The target is a DUF5348 domain-containing protein from Weeksellaceae, with the sequence: MTEYHVIFEVLKIEQELEQGSTIQIGERFVGLYYLDNKEIHFTDDNGQEWIFYDGDTCSIISKI

The starting design is an 88-residue minibinder, with the sequence: SKFASYLLKFKIMKDFLRGGSKITMTILLKLMLEKIKDDPELFEKLKAVEDLFVANIGNLSESIVKKLEKKIDEVIDVAEEKVKEENQ

Predicted complex (target, then binder):
């Protein structure tokens, strides 16, 4: 098993917000955590793709 | 405890209704329904949440959000009761 869903909390926003994207520090989302590269991938409601790093730009709250 | 783990996710689900991603809510609902499908009481109540949410995903009025919150509260109440039973 190389990936699983997690609930994570945003700690830093280091990508530019595309027009219409509204994510904020402190918000929680569901994303896909890839063990091989330790990346959490998330697509927001506007369709912007985000990559977060556990312990840096986000914190994992729970594995699903 | 598995019910305590479920309880946390149901409480977070309420947060997703008012400020969260609709994509996030959809994914969480599907994943949780699969995890709880062996518990008919939880499944029935969470399925009612999914049905109402999906039917209104294009236009989540305040009235619908309040109905969804009440239904999620019912799921939470059942999960809390199951956690108490585990502690006996």

The site lies mostly on target strands, where I7, F29, V30 and I61 offer nonpolar surface among H5, E27, R28, F42, T43, D44, S62 and K63. Target loop residues D45 and I64 complete it. The binder meets this surface with its first two helices and the loop between them. All structures and outcomes described here are computed, not measured in a laboratory. Each trial is built on and compared with the best design so far, called the reference.

The first trial, K9N/L52M/V65I, outperforms the starting design in silico by a wide margin and becomes the reference. In helix 1, asparagine keeps the hydrogen bonds that K9 made to target S62 and the K63 backbone, but gives up contact with I64. Positions 52 and 65, in helices 3 and 4, have no lasting contact with the target before or after. Elsewhere, binder L8 and L28 reach target S62 and I7 respectively, while binder S21 leaves target F29 and the backbones of binder K22 and I23 lose their hydrogen bonds to target D45. This mixed exchange does not readily explain so large a gain, and no one substitution can take the credit.

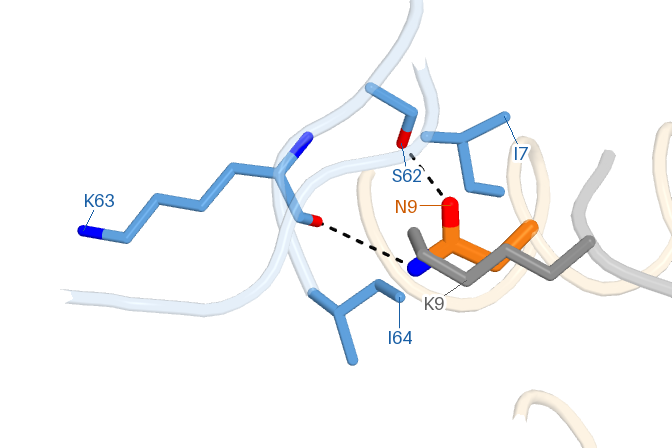
K9N beside target I7, S62, K63 and I64, with the old side chain in gray, the new one in orange and target residues in blue. Only one of the repeated predictions is pictured each time, with dashes for its possible hydrogen bonds; the text counts only contacts that most of the models share.

Reverting the helix 3 position with M52L gives a design level with the reference, so methionine stays. Neither side chain engages the target. The earlier gain therefore probably comes from K9N, V65I or the two together.

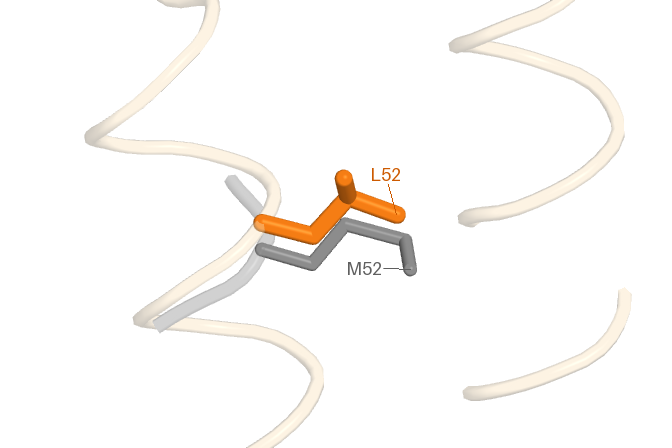
M52L, with no target residue near enough to be drawn.

T24S, early in helix 2, outperforms the reference in silico and is carried forward. In the reference, threonine rests only against target F29. Serine contacts both F29 and V30 and forms a hydrogen bond to the V30 backbone, as threonine did in the starting design. Binder F16 also regains target F29 and V30, and binder S21 regains F29, although N9 loses its bond to the target K63 backbone. Removing a methyl group while keeping the hydroxyl plausibly lets the helix settle closer to the strand.

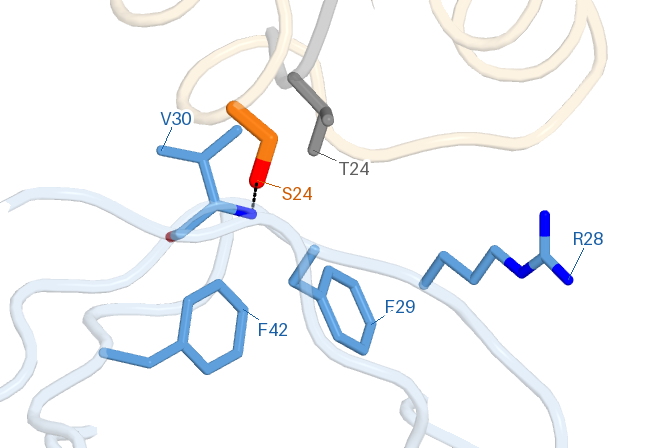
T24S with target R28, F29, V30 and F42.

The combination S21D/K22H/S24W underperforms in silico and is dropped. In the binder loop, S21 had touched target F29 and formed a hydrogen bond to D45; aspartate does neither and brings a negative charge close to target E27. The backbone bonds from binder positions 22 and 23 to target D45 disappear. Tryptophan extends to target F42 but forfeits the bond to the V30 backbone, and binder F16 parts from F29 and V30. Binder N9 recovers its bond to target K63. Charge repulsion, crowding and lost hydrogen bonds could each contribute.

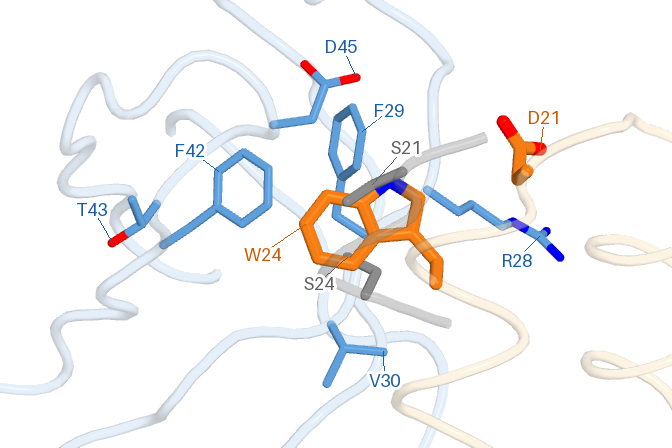
S24W and S21D with target R28, F29, V30, F42, T43 and D45.

At the end of helix 1, G19S makes no appreciable difference, and the reference keeps glycine. Both residues only graze target E27, so the added hydroxyl appears to find no partner in this design.

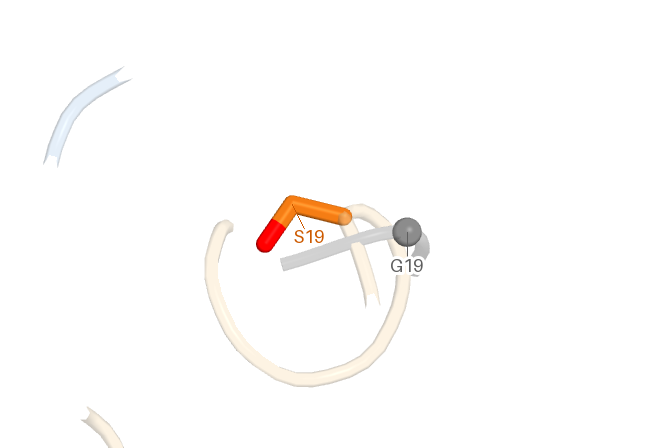
G19S, with no target residue close enough to appear.

I12L, also in helix 1, performs on a par with the reference and is not adopted. Leucine keeps the contact with target I7 and adds I61, while binder D15 gains a salt bridge to target R28 and binder F16 reaches I7. These extra contacts bring no predicted advantage.

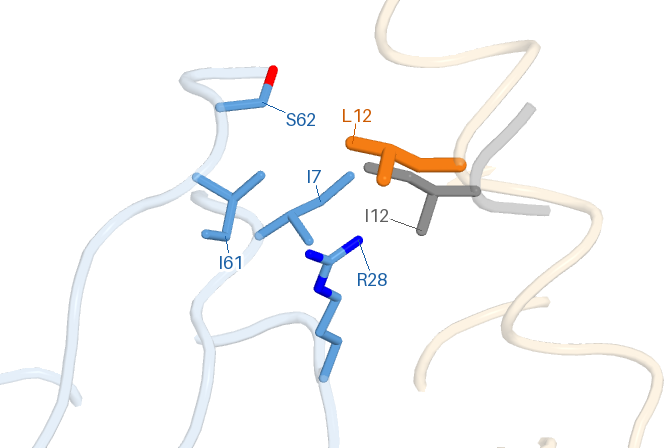
I12L with target I7, R28, I61 and S62.

Shortening the same side chain with I12V is likewise neutral, and isoleucine remains. Valine still lies against target I7, and binder L8 picks up target I61. A smaller aliphatic residue seems sufficient to cover this nonpolar patch.

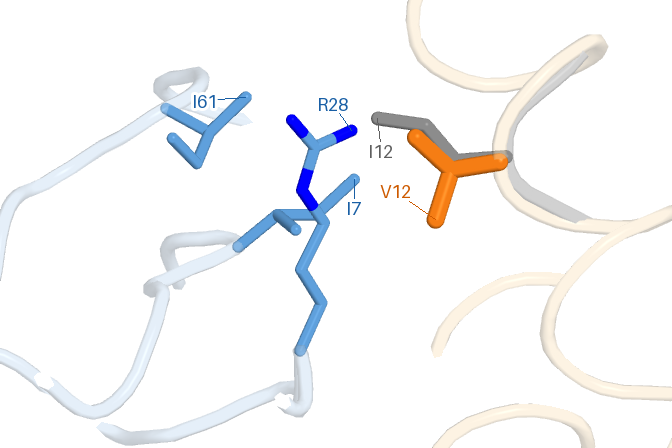
I12V with target I7, R28 and I61.

One helical turn further along, F16V outperforms the reference in silico and replaces it. Phenylalanine spanned target R28, F29 and V30, whereas valine touches only R28. Around it, binder I12 reaches target I61, binder D15 forms a salt bridge with target R28, and binder K22 settles against target D45. D45 in turn loses its hydrogen bond from binder S21 and its packing with binder I23. The ring may have been too bulky to let its neighbours seat well. The new I61 contact and salt bridge are unlikely to be the whole explanation, because both also appeared with I12L to no benefit.

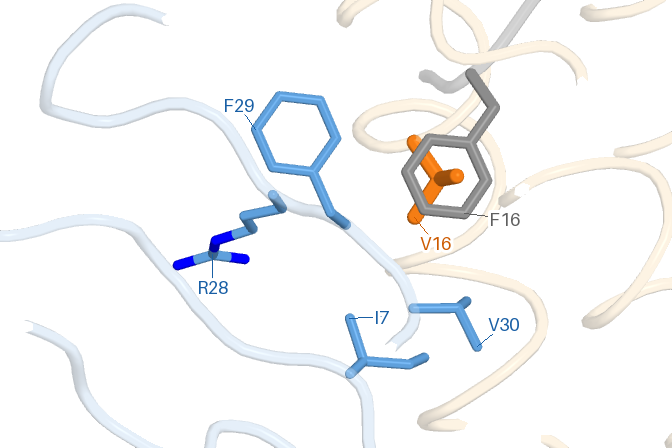
F16V with target I7, R28, F29 and V30.

With M32F, in helix 2, the design underperforms severely in silico, so methionine is retained. Methionine only brushes target I64, while phenylalanine leans fully against it, and binder L28 gains target V30. The contacts do not explain the loss. One possibility is that a rigid ring fits poorly where a flexible chain could adapt.

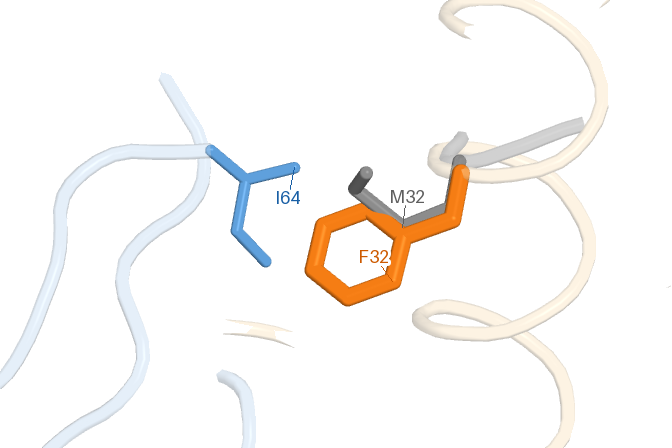
M32F with target I64.

L28I underperforms in silico and is set aside. From the middle of helix 2, leucine bridges target I7 and I64, but isoleucine holds only I7. The two residues are equal in size and similarly nonpolar, which points to shape: branching next to the backbone probably leaves too little reach toward I64.

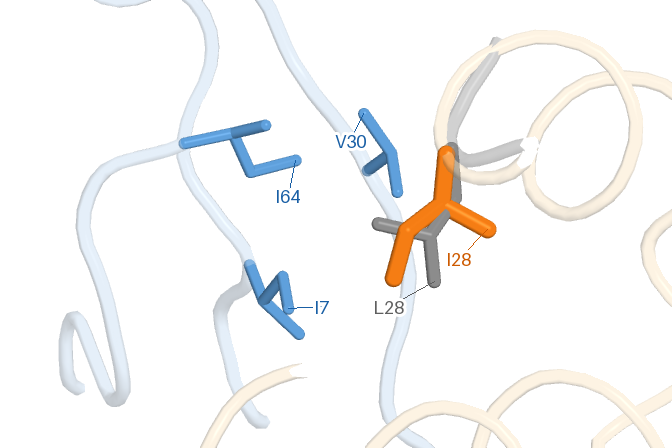
L28I with target I7, V30 and I64.

Tried on the reference that now carries V16, G19S outperforms it in silico and is kept. Glycine made only glancing contact with target E27 and F29. Serine sits against both and forms a hydrogen bond to the target R28 backbone. F16V is the only sequence difference from the earlier, neutral test of this substitution, so removing the ring plausibly allows the end of helix 1 to come within bonding distance of the strand. The value of a substitution can thus depend on its neighbours.

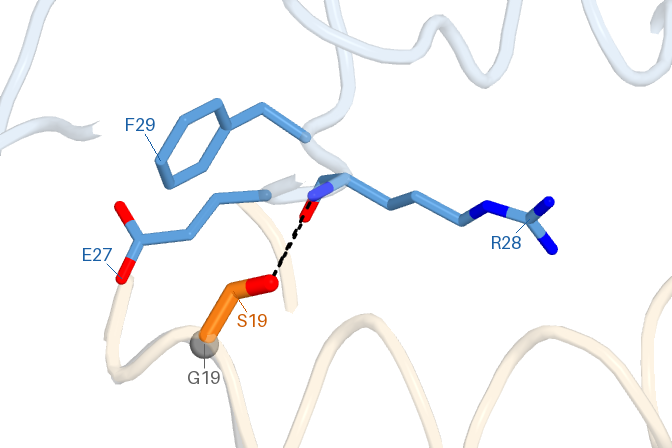
G19S with target E27, R28 and F29.

V16D/S19N/L31I underperforms by a large margin in silico and is discarded. The new aspartate forms a salt bridge with target R28, but binder D15 loses its own bridge and packing there, so one ion pair merely replaces another. Asparagine at 19 lacks the bond to the R28 backbone and only skims target E27. Binder I12 leaves target I61, while S21 regains its bond to target D45. In helix 2, isoleucine at 31 touches target H5 and I64 just as leucine did. The contacts implicate helix 1, though the trial cannot separate the substitutions.

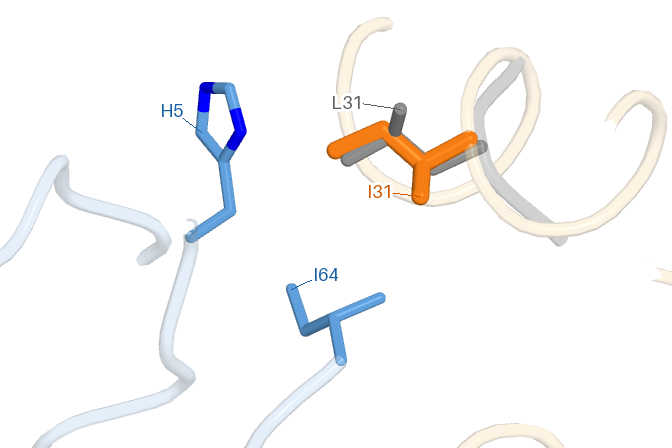
L31I with target H5 and I64.

In silico, the helix 2 substitution I27Y underperforms the reference, which stands. Isoleucine lies against both target H5 and V30, and tyrosine retains only V30. A compact aliphatic group appears to fit between these residues better than a long, flat ring with a polar tip.

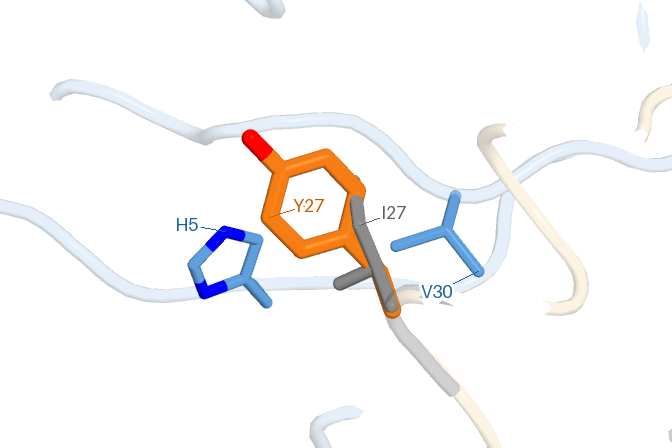
I27Y with target H5 and V30.

V16W also underperforms in silico, and valine stays. Where valine touched only target R28, tryptophan covers I7, R28, F29 and V30 and bonds to the R28 backbone, and binder S21 regains its bond to target D45. However, binder I12 loses target I61, and binder D15 loses both packing and salt bridge with R28. Together with the phenylalanine result, this suggests that a large aromatic residue at 16 makes its own contacts at the expense of the fit of helix 1 as a whole.

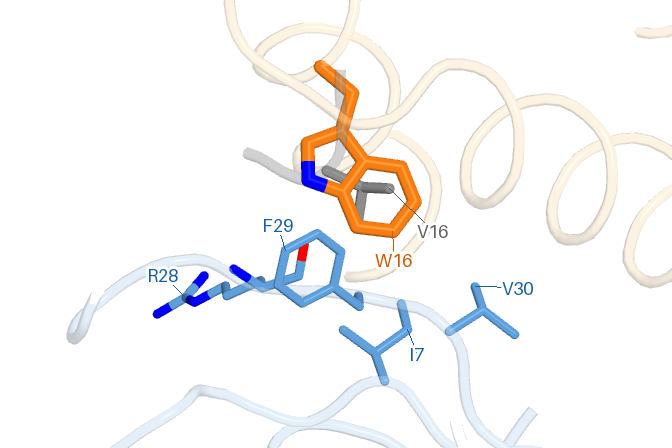
V16W with target I7, R28, F29 and V30.

Earlier in helix 1, L8F roughly matches the reference and is not taken up. Phenylalanine preserves leucine's contact with target S62 and adds I61. This part of the site seems to have room for a ring without rewarding it.

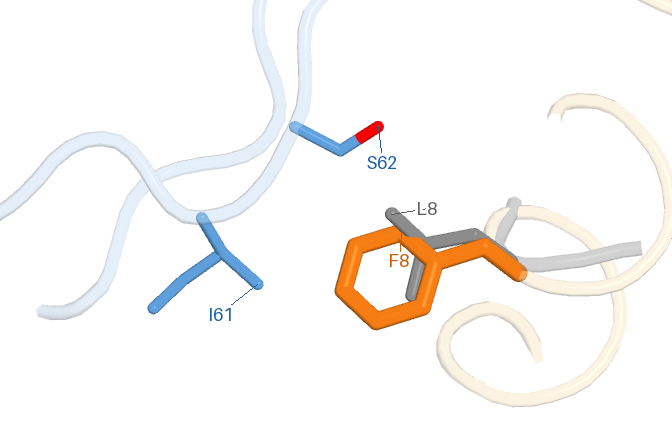
L8F with target I61 and S62.

I12M leaves the predicted performance essentially unchanged, and the reference keeps isoleucine. Methionine maintains the contacts with target I7 and I61 and extends to R28. Leucine, valine and methionine have each proved comparable to isoleucine, so position 12 appears tolerant of shape among these nonpolar side chains.

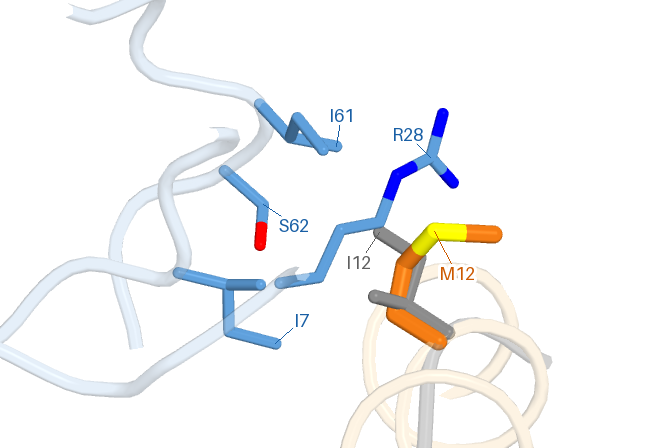
I12M with target I7, R28, I61 and S62.

The variant L8S/D15N/L28H underperforms heavily in silico and is rejected. Serine at 8 no longer reaches target S62, and asparagine at 15 replaces the salt bridge to target R28 with a hydrogen bond from a neutral side chain. Histidine at 28 keeps target I7 and I64 and adds V30, but places a polar ring among nonpolar residues. Binder N9 also loses its bond to target S62, and binder V16 its contact with R28. Lost packing, lost charge pairing and the cost of burying polar atoms are all plausible causes, and none is isolated.

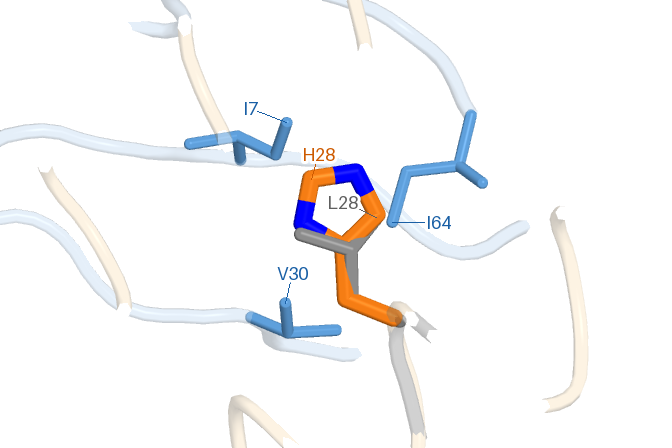
L28H with target I7, V30 and I64.

Near the start of helix 2, I23N comes out even with the reference and is not carried forward. Isoleucine rests against target T43 and D45, and asparagine exchanges that packing for a hydrogen bond to the T43 backbone. The bond from the binder backbone to D45 survives, which may explain why such different side chains serve about equally.

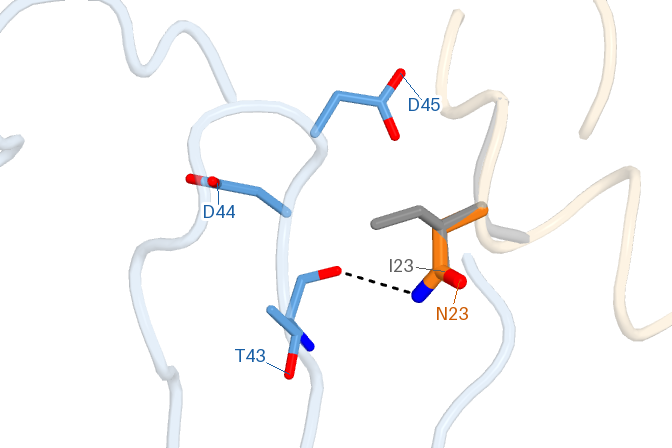
I23N with target T43, D44 and D45.

K11I has no evident effect in silico, and lysine remains. Although it lies in helix 1 beside interface residues, position 11 makes no persistent contact with the target as either lysine or isoleucine, consistent with the neutral outcome.

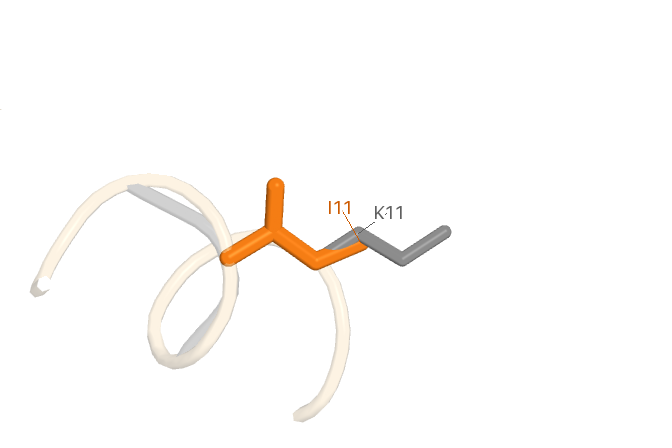
K11I, with no target residue within drawing distance.

The best design overall carries K9N/F16V/G19S/T24S/L52M/V65I. It far outperforms the starting design in silico, and its interface is predicted with confidence. Its sequence is: SKFASYLLNFKIMKDVLRSGSKISMTILLKLMLEKIKDDPELFEKLKAVEDMFVANIGNLSESIIKKLEKKIDEVIDVAEEKVKEENQ

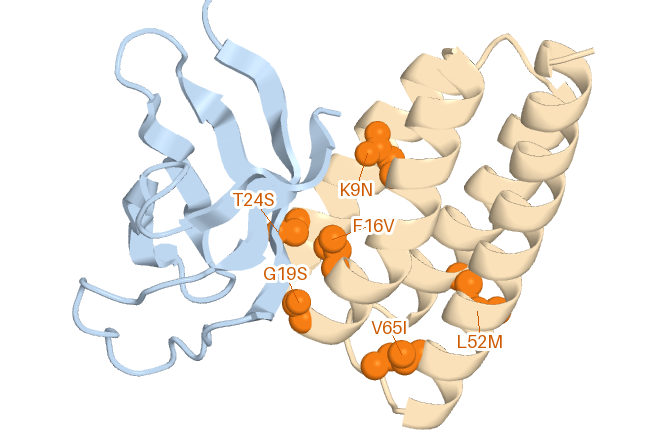
The whole final complex, with the target in pale blue, the binder in pale orange and the side chains that differ from the start as orange spheres.

Against this target, the predictions favor small side chains facing the strand from E27 to V30. Serines at binder positions 19 and 24 form hydrogen bonds to the target backbone at R28 and V30, and valine at 16 appears to leave the room that S19 needs. Polar contacts surround this centre: binder D15 pairs with target R28, binder N9 bonds to target S62, and the backbone of binder residues 22 and 23 bonds to target D45, although their separate contributions are untested. Helix 2 supplies the aliphatic surface, with I27 against target H5 and V30, L28 across target I7 and I64, and L31 against target H5 and I64. Binder positions 8 and 12 accept more than one nonpolar shape, 23 accepts isoleucine or asparagine, and 11 and 52 are indifferent to the changes tried.

The predictions disfavor aromatic residues at binder positions 16, 27 and 32, and isoleucine at 28. With less certainty, because these were tried only in combination, they also argue against acidic residues at 16 or 21, tryptophan at 24 and histidine at 28. Additional contacts alone are a poor guide to predicted binding here, and the favored side chains are those that fit while leaving their neighbours free to reach the target.